# Mutating a minibinder against a Fodinibius TIGR03067 protein

The target was a TIGR03067 domain-containing protein from Fodinibius, or possibly one domain of it.

Target sequence: MKYLILLLVCVAVSCQSNDQRLEEGRWIGSLSPMSHPDMENPVAYAVSYNENDELEIILIGPSGDPIQTRKPELKADTLTFSFKEPEEQVFLNCKLVREQSAFSGKCTDMEGKWAQFTMNPPQ

Starting binder: MSLEEFERELREIVRAKKAGEIGSREFNDRLIELVLRNRENREEALRILREFARENKEAFEPGFGLYIRYKIRKVDAAEAQ

Folding the sequences together gives this model.
Amino acid sequence: MKYLILLLVCVAVSCQSNDQRLEEGRWIGSLSPMSHPDMENPVAYAVSYNENDELEIILIGPSGDPIQTRKPELKADTLTFSFKEPEEQVFLNCKLVREQSAFSGKCTDMEGKWAQFTMNPPQ
Amino acid sequence: MSLEEFERELREIVRAKKAGEIGSREFNDRLIELVLRNRENREEALRILREFARENKEAFEPGFGLYIRYKIRKVDAAEAQ
Repeated sequence: MKYLILLLVCVAVSCQSNDQRLEEGRWIGSLSPMSHPDMENPVAYAVSYNENDELEIILIGPSGDPIQTRKPELKADTLTFSFKEPEEQVFLNCKLVREQSAFSGKCTDMEGKWAQFTMNPPQ
Repeated sequence: MSLEEFERELREIVRAKKAGEIGSREFNDRLIELVLRNRENREEALRILREFARENKEAFEPGFGLYIRYKIRKVDAAEAQ
């Protein structure tokens, strides 16, 4: 009985110590086309949580224009979202994987072509 | 350069890419250089380029529209010094 109560407390504490949230604020990163992986174009991400504790991300492109992302979601170490690319008028589906505190991965169009995106936490 | 000349060169670059005569790196390099050469009609050239990208999505890389204006602005700023 006594050891079962201690185990339940440990499990409850582990469940309550969920570090799945992104730090709110301005994240900084880069966009690189797949044909030019060494061409880094600056991007930023305004990360926040709304009144319903739902993740919101605004992508700020290299020219400074804000783009509202759609369905931003963090599951374990994988951040997913989509956005409409203004020049091509198509959606890009992004899957960024956490390495330590930063995320990196691909944003892919409907034809399977991609660009590399990185996302580093606020300083 | 004239908008007619710009469109003709753009059409040739897109044709070469779709035919497999040039790869994605060369395609992107030629597009950036072509837009940079059209200083007189920059906004209309970008409008034409956007229209071509919509009509030829298989030739263009994702994110091109996000960074093309940034690259042009960087070159223009460097030349103004």

Every structure and outcome here was computed by a prediction model, not measured in a laboratory.

Mutant 1. The starting binder, the first parent sequence, received R50->A and K57->Q. R50 had formed a salt bridge with target E87, while K57 touched target V90 and K113. With these mutations, the binder likely ranked above the parent as a binder. The bridge was lost, but the other contacts held and binder A53 reached target E88, perhaps because the smaller A50 let its helix approach. Both mutations were kept.

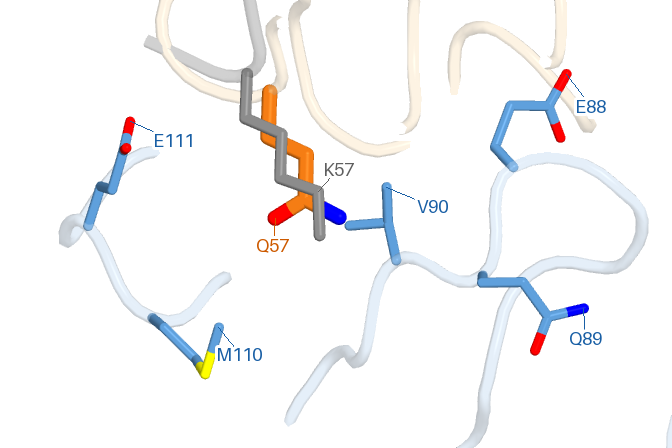
K57->Q near target E88, Q89 and V90, with the old side chain gray, the new one orange and the target blue. Throughout, dashed lines are the polar contacts of just the one model drawn; the text goes by what most predictions agree on, which may be fewer bonds.

Mutant 2. This combined A50->E, E61->N and Y70->G. A50 had touched target E87, E61 hydrogen-bonded to target S35, and Y70 lay against target P42 and P62. The mutant greatly underperformed the parent in prediction, with no reliable binding arrangement. Placing acid beside acid and deleting an aromatic ring were both plausible causes.

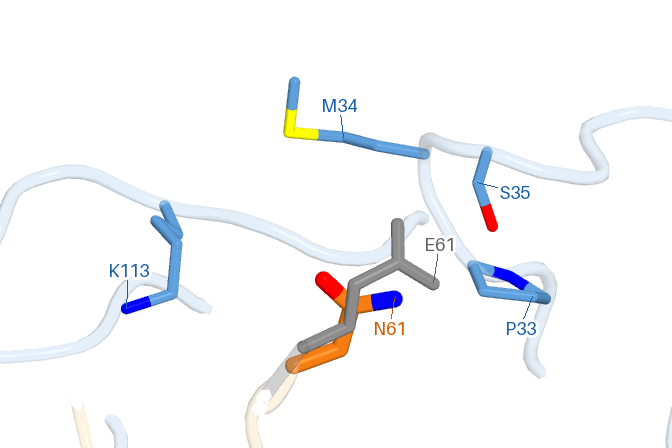
E61->N near target M34 and S35, overlaid on the parent's pose.

Mutant 3. Next came R25->Q, F60->D, L66->I and Y67->F. On the target, R25 had contacted S35 and H36, F60 grazed K113, L66 met L31 and F83, and Y67 covered L31, P33, M39 and N41. This variant was predicted to bind far more weakly than the parent. No convincing complex emerged, leaving the culprit unclear.

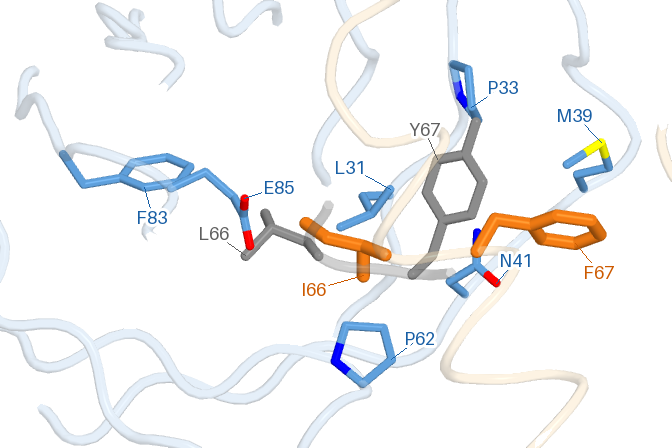
L66->I and Y67->F near target L31, P33 and F83.

Mutant 4. Q57->R and L66->S replaced residues touching target V90 and K113, and target L31 and F83, respectively. Their predicted effect was to reduce binding. R57 gained a salt bridge to target E88, but S66 hardly reached the target. Losing leucine's hydrophobic contact probably outweighed the new charge pair.

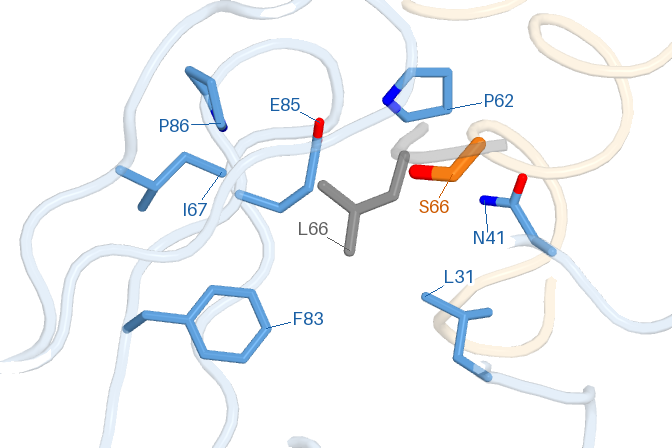
L66->S near target L31, F83 and E85.

Mutant 5. The mutations were A50->Y, F64->Y, R69->G and R73->I. A50 had touched target E87, F64 brushed target E85, R69 paired with E87's charge, and R73 hydrogen-bonded to target S63. Introducing them brought a steep decline in predicted binding, and the binder could not be placed with confidence. Removing both arginines may have cost important polar anchors.

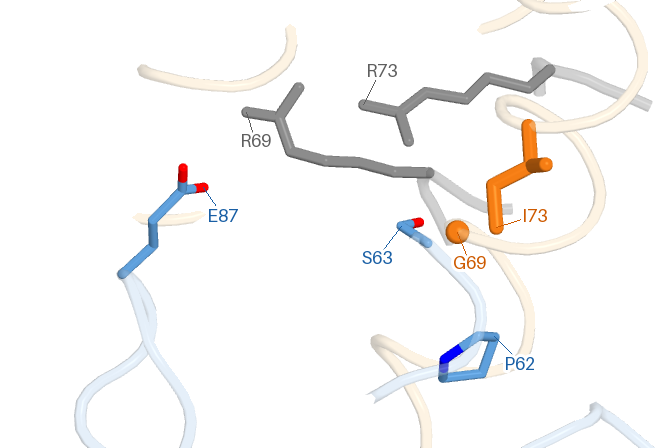
R73->I and R69->G near target P62, S63 and E87, overlaid on the parent's pose.

Mutant 6. This carried R25->K, N28->I, Q57->R and G63->L. R25 and N28 had touched target H36, Q57 met target V90 and K113, and G63 offered only a backbone hydrogen bond to target E85. The model suggested higher affinity than before. L63 nestled against target F83, E85, L92 and F117, and R57 again bridged to target E88. Filling a largely hydrophobic patch likely helped, though no mutation was tested alone. All four entered the parent sequence.

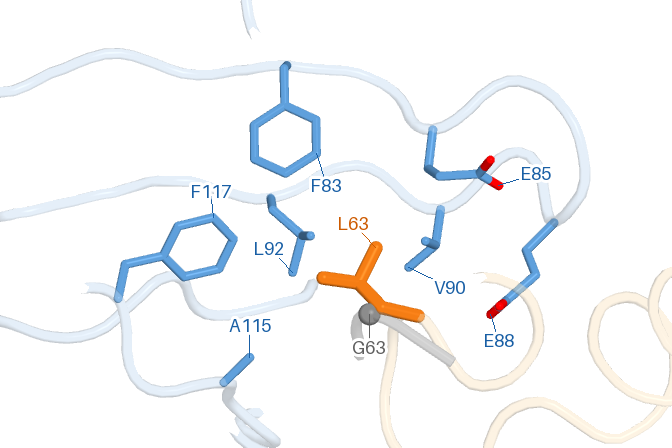
G63->L near target F83, L92 and F117.

Mutant 7. Here the mutations were P62->M, R69->L and Y70->H. Binder P62 had rested on target V90, L92, D109, K113 and W114, R69 bridged to target E87, and Y70 lay along target N41 through its contacts with that residue and P42. The binder likely ranked far below the parent. It shifted position, losing the bridge and some of position 70's contacts. Flexible methionine may also have held the loop less firmly than proline.

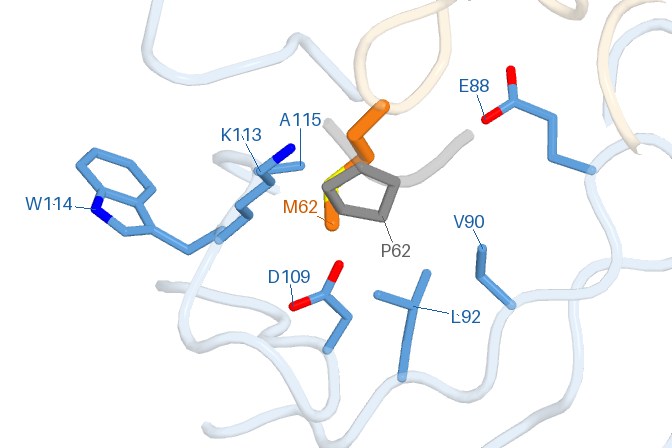
P62->M near target L92, K113 and W114.

Mutant 8. This joined P62->R, L66->R and R73->W. Binder P62 had sat against target L92 and W114, L66 touched target P62 and E85, and R73 hydrogen-bonded to the target backbone. In the model, it performed much worse than the parent. The new arginines bridged to target E85, E88 and D109, but R62 also neighboured positively charged target K113, and W73 made no lasting contact. Extra salt bridges apparently could not replace the original fit.

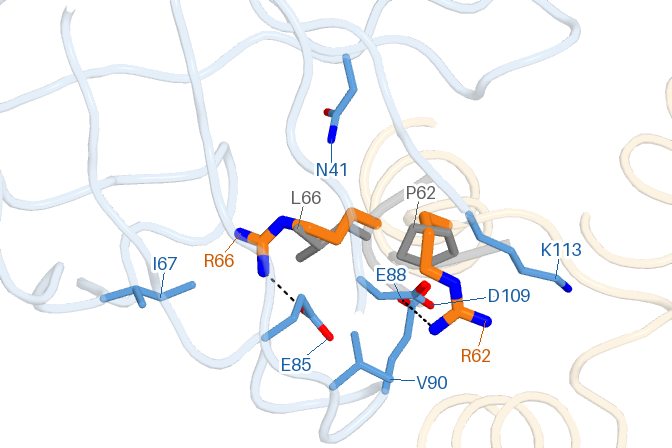
P62->R and L66->R near target E85, E88, D109 and K113.

Mutant 9. The mutations were S24->T, K25->R and E61->P. S24 had grazed target S35, K25 touched target H36, and E61 hydrogen-bonded to target M34 and S35. Predicted binding was far weaker than the parent's. T24 reached H36, but R25 lost contact and the binder moved. Proline could not supply E61's hydrogen bonds, a likely contributor.

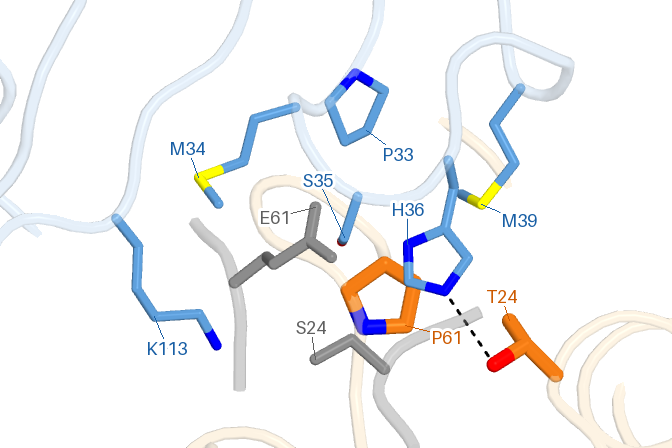
E61->P and S24->T near target M34, S35 and H36.

Mutant 10. I32->V and P62->A changed a residue skimming target M39 and the proline seated beside target W114. The pair sharply reduced modelled binding. V32 had no stable contact, and A62 kept only target K113 and W114. Since I32 had touched so little, losing proline's packing and rigidity was the likelier cause.

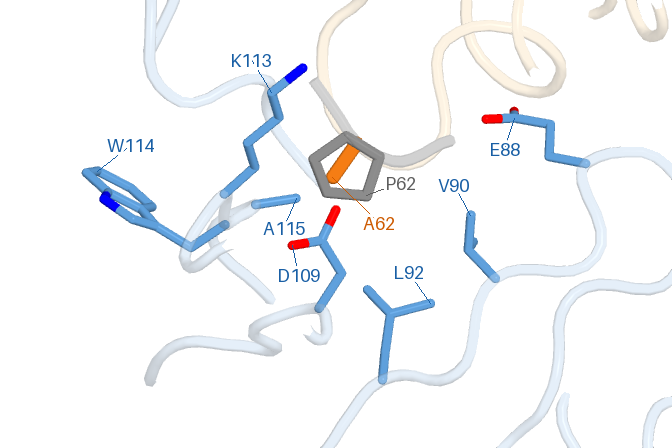
P62->A near target L92, K113 and W114.

Mutant 11. This combined E58->G, F64->A and G65->V. Each old residue had made a backbone hydrogen bond, E58 to target K113 and the others to target E88. The result was an improvement in predicted binding. G58 lost its bond, but A64 and V65 kept theirs, and V65 also packed against E88. That added contact, or a steadier helix with valine replacing glycine, may have helped. All three were carried forward.

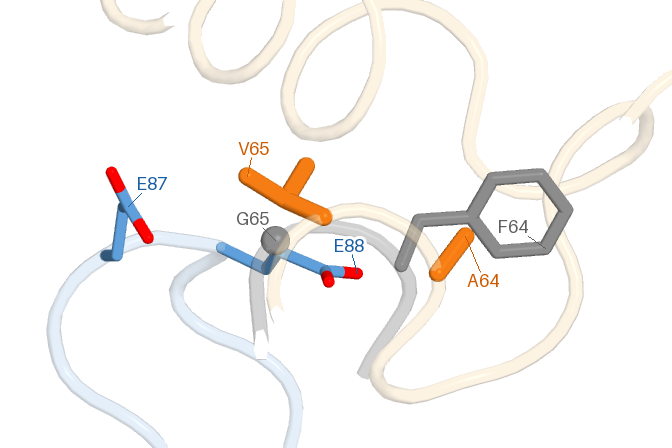
G65->V and F64->A near target E87 and E88.

Mutant 12. Next were K25->R, G58->E, L63->F and L66->Q. On the target, K25 had touched H36, G58 brushed E111 and K113, L63 met E85, L92 and F117, and L66 met N41 and P62. The model put affinity far lower than before. R25, F63 and Q66 all gained contacts, while binder A50, R57 and P62 each lost one. The larger ring may have unsettled its neighbours, but the contacts did not clearly explain the drop.

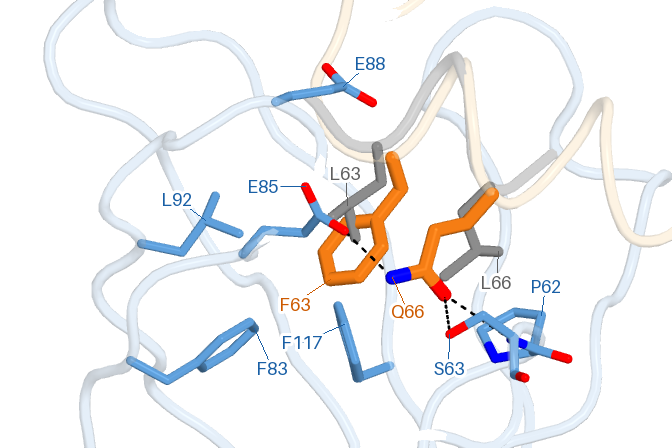
L63->F and L66->Q near target F83, E85 and F117.

Mutant 13. This carried A53->E, R57->K, L63->I and Y70->R. A53 had touched target E88, R57 bridged to it, L63 lay against target L92 and F117, and Y70 covered target N41, P42 and P62. The binder likely ranked well below the parent. K57 lost the bridge, E53 faced E88's like charge, I63 moved toward target L31 and P33, and R70 lost target P62. Both charge and shape probably suffered.

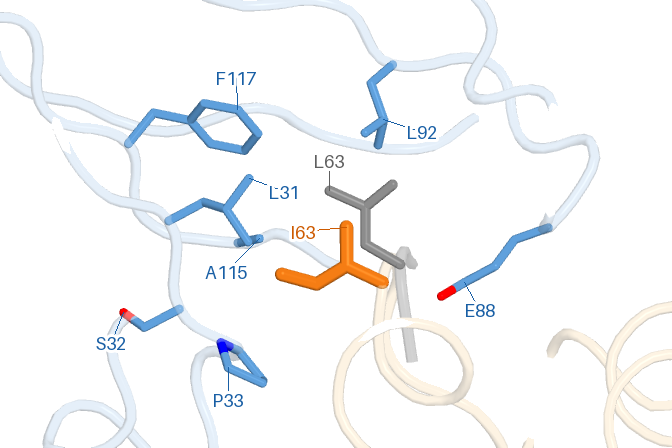
L63->I near target L31, P33, L92 and F117.

Mutant 14. The mutations were E61->Q, L63->V, Y67->W and Y70->L. On the target, E61 had bonded to M34 and S35, L63 met L92 and F117, Y67 covered L31 to P33, M39 and N41, and Y70 touched P42. The mutant underperformed the parent in prediction. Q61 preserved the hydrogen bonds and W67 made extensive contact, but V63 lost L92 and its backbone bond to target E88, and L70 lost P42. These smaller side chains may have fitted less snugly.

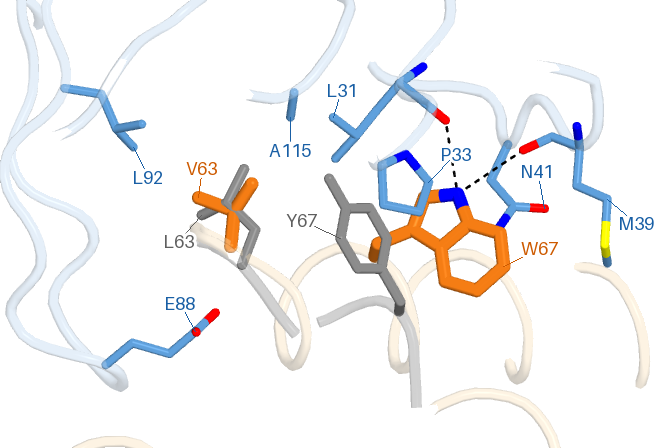
Y67->W and L63->V near target L31, M39, N41 and L92.

Mutant 15. R47->E changed a residue without persistent target contact, and Y67->H changed the ring over target L31 to P33, M39 and N41. The variant and the parent were predicted to bind about equally. E47 stayed clear of the target. H67 lost M39 but kept L31 to P33 and hydrogen-bonded to N41, suggesting that a smaller polar ring sufficed. The parent sequence was retained.

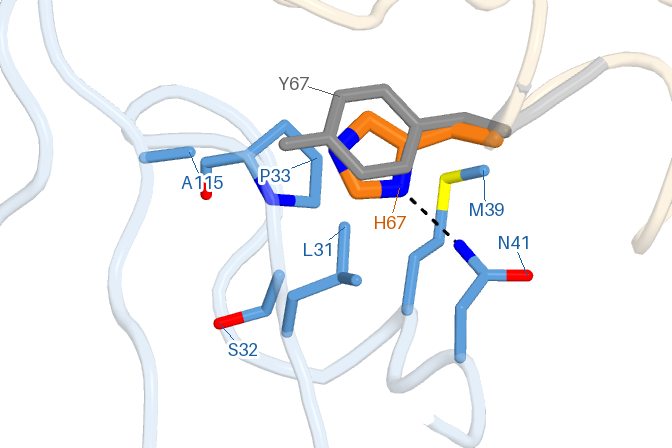
Y67->H near target L31, S32, P33 and N41.

Mutant 16. This combined P62->M, V65->G, Y70->I and R73->K. Binder P62 had packed against target L92 and W114, V65 against target E88, and Y70 against target P42 and P62, while R73 grazed target S63. Together they greatly reduced predicted binding, leaving no dependable complex. Losing proline and adding glycine may have loosened the central contact segment.

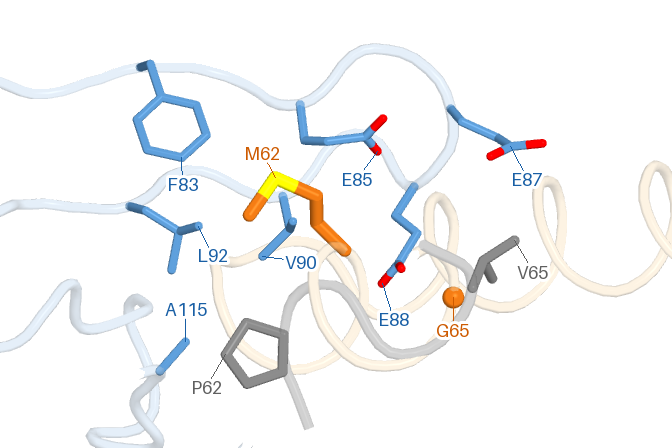
P62->M and V65->G near target E85, E88 and L92, overlaid on the parent's pose.

Mutant 11 was the best design overall, with a confidently modelled interface and far better predicted binding than the starting binder.

Final binder: MSLEEFERELREIVRAKKAGEIGSKEFIDRLIELVLRNRENREEALRILAEFARENRGAFEPLAVLYIRYKIRKVDAAEAQ

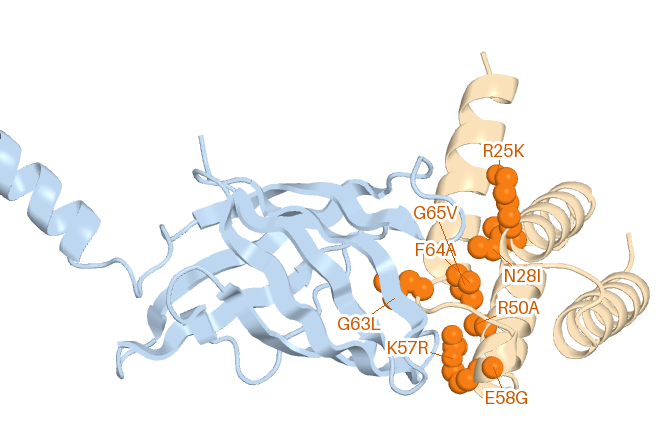
The final complex, with the target pale blue, the binder pale orange and side chains differing from the start as orange spheres.

The predictions favored a binder anchored by its loop and fourth helix: proline at 62 against target L92 and W114, leucine at 63 against L92 and F117, leucine at 66, tyrosine or histidine at 67 over target L31 to P33, and tyrosine at 70 over target P42 and P62. Around this core, they favored E61 hydrogen-bonding to target M34 and S35, R57 and R69 pairing with target E88 and E87, and small A53 and V65 beside E88.

They disfavored acids facing target E87 or E88, and every mutant that replaced binder P62, L63, L66 or Y70 fared worse. Because mutations always came in groups, these preferences remained inferences, but added polar contacts repeatedly failed to compensate for disturbing the core.